The target was a cystatin-A-like protein from Mytilus.

Target sequence: MADIIIGGYEDEQRSDVEVQALVDNNPEMRTDVQRARHGIDPGHMTSLTYRRQIVAGTNFIVKVFTENNEYLLLFIFQSLPYTKEQPKLTSLRVTSAIETF

Starting minibinder sequence: SISEAELERNVDRLVAAARREREEMRRRRREQGLDLGPFGNLDLDDPELREGLREHYRELVEEEERRQQQ

All structures and changes in binding described here were computed, not measured.

The first design made the mutation P38V in the binder's loop, where Pro38 had rested against the target's Phe77, Glu85 and Lys88. Predicted affinity fell, and the starting sequence remained the running best. Valine reached only Glu85, suggesting that the rigid proline ring had fitted this surface or shaped the loop to meet it.

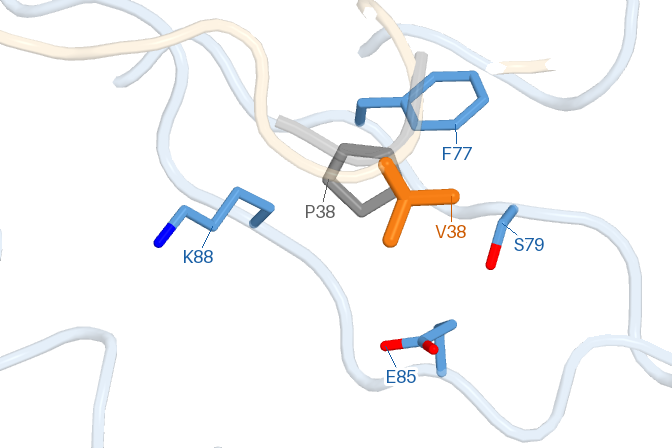
P38V with the old side chain in gray, the new one in orange, and target Phe77, Ser79, Glu85 and Lys88 in blue. The close-ups each come from a single predicted structure, whose polar contacts are dashed; a bond that most other predictions lack is treated as absent in the text.

In the binder's second helix, E48V replaced a glutamate lying against the target's Tyr82. Predicted affinity was essentially unchanged, and the mutation was not kept. Valine met the same tyrosine, so this contact apparently did not need a charge.

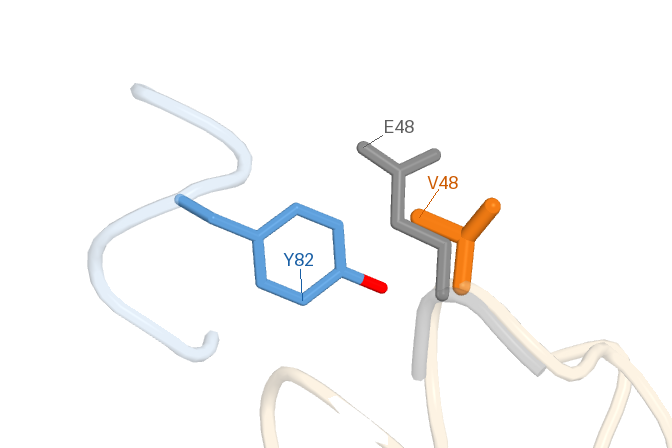
E48V beside target Tyr82.

Farther along that helix, E64Q removed the charge from a residue touching the target's Ala2. This was predicted to stabilize the complex, and the design became the running best. Glutamine hydrogen-bonded to the Ala2 backbone, while binder His56 gained a hydrogen bond to the backbone of target Gly57. An amide can donate a hydrogen bond where a carboxylate cannot, which may explain the gain.

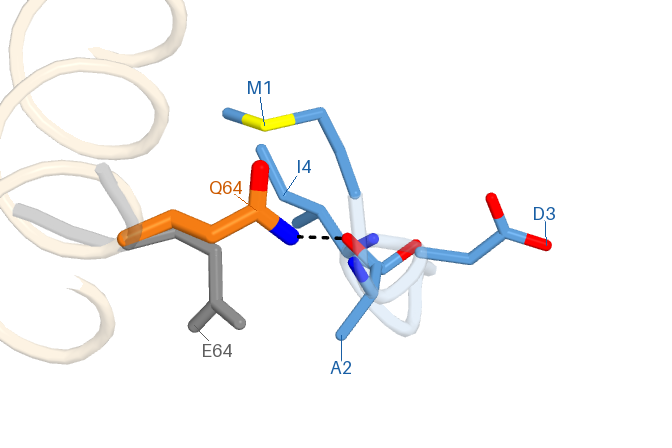
E64Q with target Met1, Ala2, Asp3 and Ile4.

L49I altered a second-helix leucine that leaned on the target's Tyr82 and hydrogen-bonded to it through its own backbone. The mutation was expected to hurt and was dropped. Isoleucine only grazed target Leu80 and Tyr82, and binder Pro38 lost target Phe77, although new contacts formed elsewhere. Branching close to the backbone probably suited this site poorly.

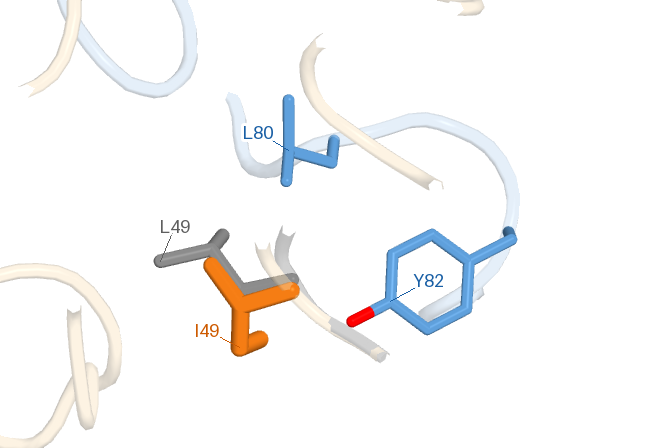
L49I near target Leu80 and Tyr82.

N41R changed a loop asparagine that had no stable contact with the target. Predicted affinity rose, and the mutation joined E64Q in the running best. Arginine formed a salt bridge with the target's Glu85, its length and positive charge evidently recruiting a partner that asparagine could not hold.

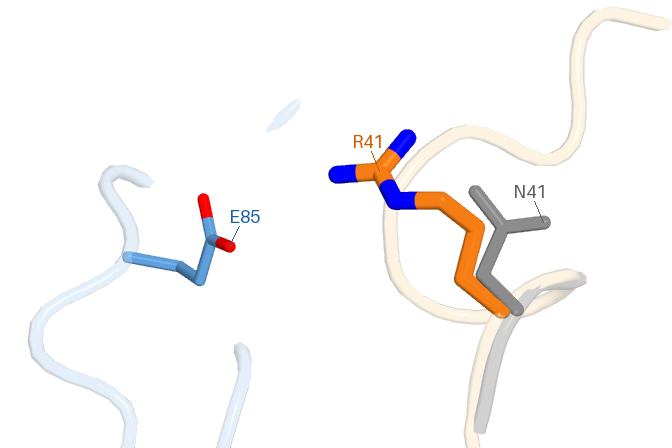
N41R and target Glu85.

The neighboring binder residue, Leu42, only brushed the target's Ala56 and Phe77. Replacing it through L42M left predicted affinity about level, and the running best stood. Methionine made fuller contact with both residues, but its greater flexibility may have offset any benefit.

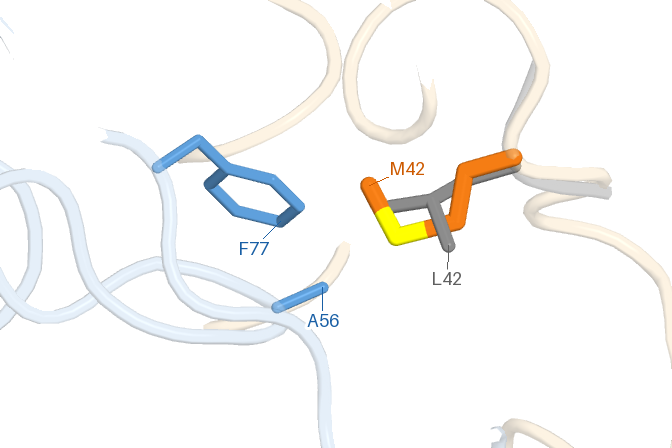
L42M with target Ala56 and Phe77.

In the first helix, L14V shortened a leucine nestled against the target's Ile6, Ile54 and Val55. The result was a predicted loss, so leucine stayed. Valine kept those partners and added target Ala56, leaving no clear local explanation. The binder may have shifted, since its Arg41 lost the salt bridge and its Leu49 parted from target Tyr82.

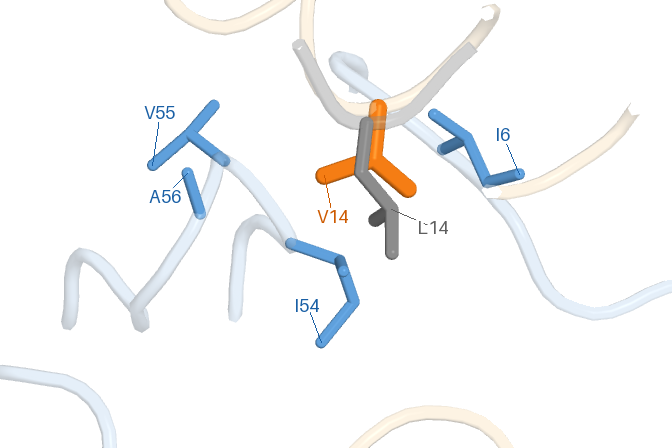
L14V among target Ile6, Ile54, Val55 and Ala56.

Near the binder's C-terminus, Q68M replaced a glutamine in marginal contact with the target's Met1 and Ala2. It was expected neither to help nor to hurt and was set aside. Methionine settled against Met1, but a contact between two possibly mobile chain ends may have been worth little.

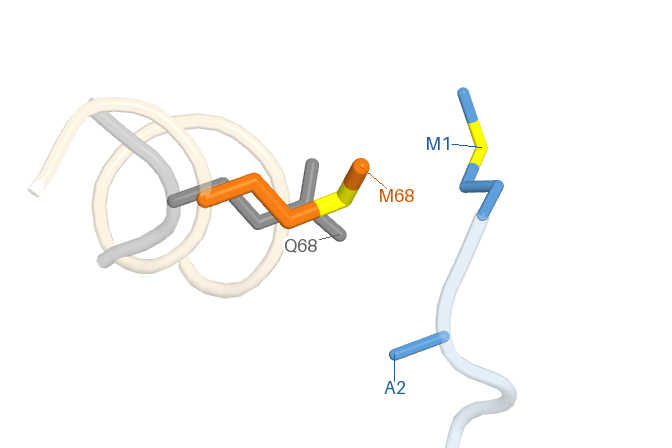
Q68M beside target Met1 and Ala2.

L42A cut back the loop leucine that lightly touched the target's Ala56 and Phe77. Predicted affinity fell sharply, and the design was discarded. Alanine had no lasting contact, and binder Pro38 and Arg41 both lost target Glu85, with Pro38 also leaving target Lys88. Given that methionine was tolerated, a bulky hydrophobic side chain here probably supported the loop.

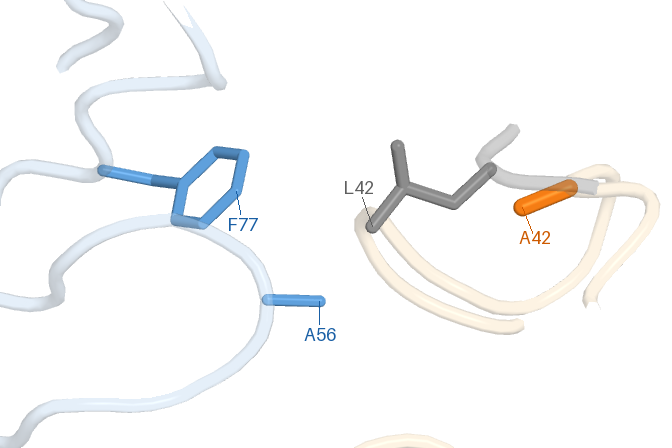
L42A with target Ala56 and Phe77.

H56L replaced the second-helix histidine that touched the target's Leu80 and hydrogen-bonded to its Gly57 backbone. Predicted affinity held steady, and histidine was retained. Leucine preserved only the Leu80 contact, suggesting that a nonpolar side chain could make up for the missing hydrogen bond.

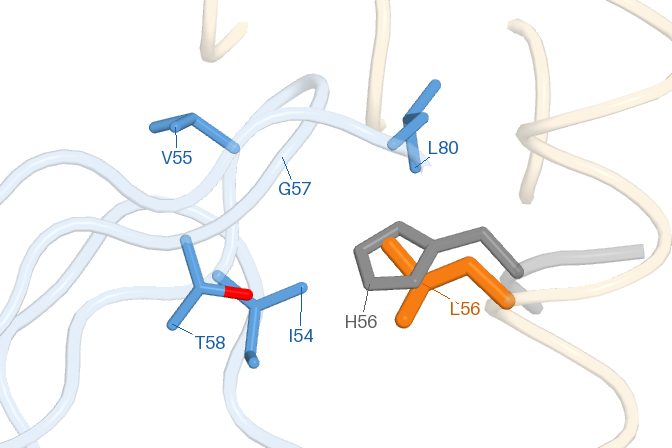
H56L with target Ile54, Gly57 and Leu80.

Also in the second helix, E63M removed a glutamate that formed a salt bridge with the target's Arg52. This was predicted to destabilize the complex and was not carried forward. Methionine found no steady partner, and binder His56 and Tyr57 lost target Gly57 and Ile6, respectively. The charge pair may have helped position the helix.

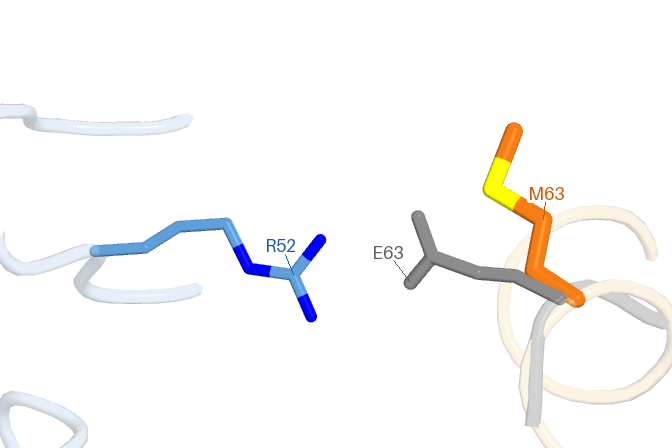
E63M near target Arg52.

L53E introduced a charge where a second-helix leucine lay against the target's Ala56 and Leu80. The predicted loss was large, and the running best was unchanged. The binder could not be placed reliably on the target, so no new contacts could be assigned. The cost of burying a carboxylate against nonpolar residues was a plausible cause.

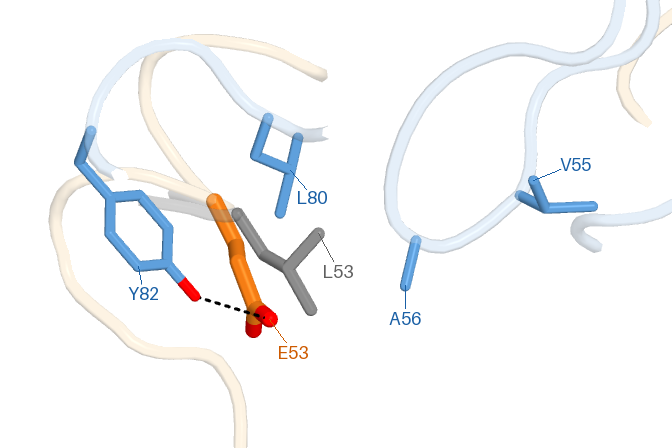
L53E with target Val55, Ala56, Leu80 and Tyr82.

E21L exchanged a first-helix glutamate that lay along the target's Gln53 and hydrogen-bonded to it. The mutation was expected to reduce affinity greatly and was rejected. Leucine contacted target Val55 instead, several contacts elsewhere disappeared, and binder Glu63 came near the like-charged target Glu18. The polar link to Gln53 may have kept the binder aligned.

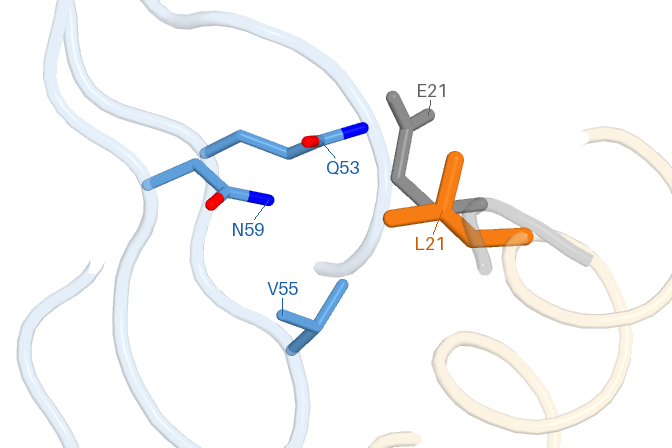
E21L with target Gln53, Val55 and Asn59.

H56D put an acid in place of the histidine that engaged the target's Gly57 and Leu80. Predicted affinity declined, and the mutation was dropped. Aspartate still touched Leu80 but lacked the hydrogen bond, and other losses included binder Glu63's salt bridge. Because leucine had given up the same hydrogen bond without penalty, the short, charged side chain was the likelier problem.

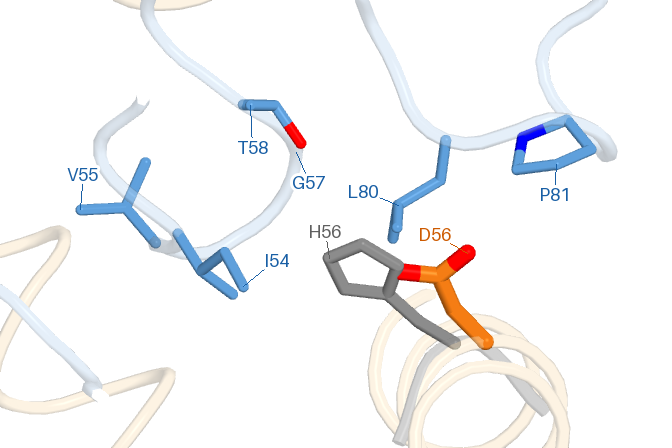
H56D with target Ile54, Gly57 and Leu80.

E21A+L49F+H56F changed both helices, at residues that had contacted the target's Gln53, its Tyr82, and its Gly57 and Leu80, respectively. The combination was predicted to destabilize the complex and was not adopted. Binder Phe49 met target Ala56, Leu80 and Tyr82, and binder Phe56 covered target Ile54, Gly57 and Leu80. The new alanine, however, only skimmed the target, and binder Arg41 lost its salt bridge. Losing the Gln53 hydrogen bond may again have been costly, but the individual effects could not be separated.

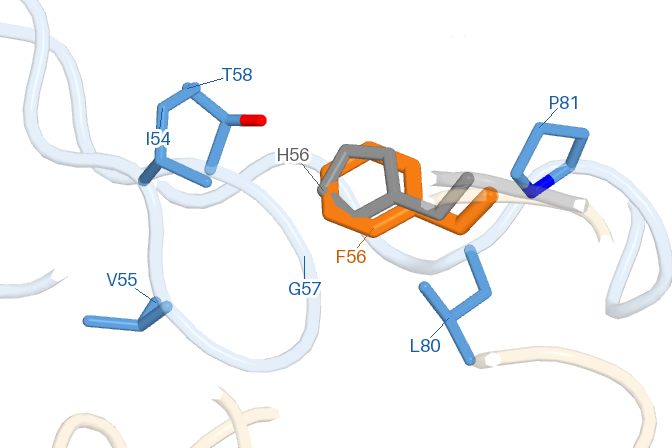
H56F, from E21A+L49F+H56F, with target Ile54, Gly57 and Leu80.

F39M+L42M+H56W altered the loop and second helix. Binder Phe39 had contacted target Val55 and Phe77, Leu42 had grazed target Ala56 and Phe77, and His56 had engaged target Gly57 and Leu80. The design was expected to enhance affinity and became the running best. On the target, Phe77 now met binder Met39, Ala56 met binder Met42, and Ile54, Gly57 and Leu80 lay under the tryptophan. Binder Gln32 gained hydrogen bonds to target Ser91 and the Leu92 backbone, and binder Leu34 reached target Asp32, while some helix contacts lapsed. The broad indole ring and a resettled loop may both have contributed, but no single mutation could be credited, and L42M alone had been neutral.

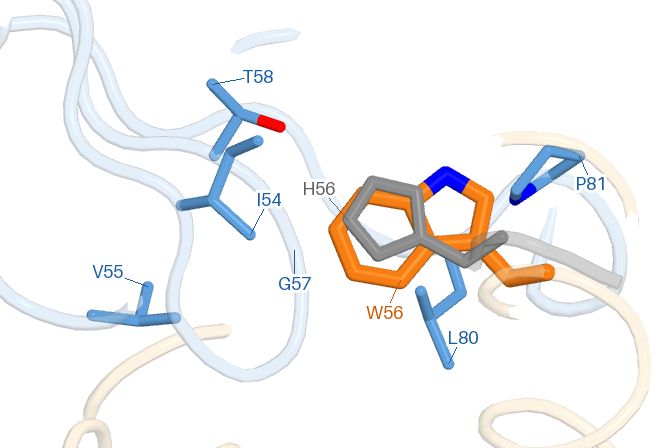
H56W, from F39M+L42M+H56W, with target Ile54, Gly57 and Leu80.

The best design overall thus carried F39M+N41R+L42M+H56W+E64Q. Its interface was modelled with confidence, and its predicted affinity was far above that of the start.

Final sequence: SISEAELERNVDRLVAAARREREEMRRRRREQGLDLGPMGRMDLDDPELREGLREWYRELVEEQERRQQQ

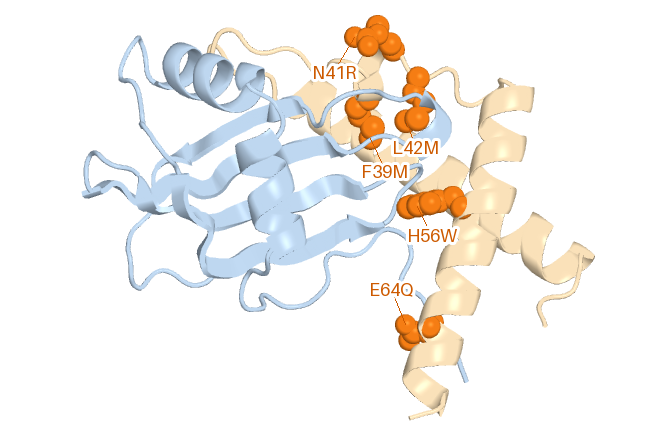
The final complex, with the target in pale blue, the binder in pale orange and the mutated side chains as orange spheres.

Overall, the predictions favored nonpolar coverage of the target's Ile6, Ile54 to Gly57, Leu80 and Tyr82, supplied by binder leucines 14, 49 and 53 and an uncharged residue at 56, tryptophan in the best design. In the binder's loop, they favored Pro38 against target Phe77 and a bulky hydrophobic residue at 42. The preferred polar pairings were binder Glu21 with target Gln53, binder Arg41 with target Glu85, and binder Gln64 near target Ala2. Binder Glu63 was also worth keeping, although its salt bridge was not among the final contacts. The predictions argued against acids at binder positions 53 and 56, the beta-branched replacements tried at 14, 38 and 49, truncation at 42, and nonpolar replacements at 21 and 63.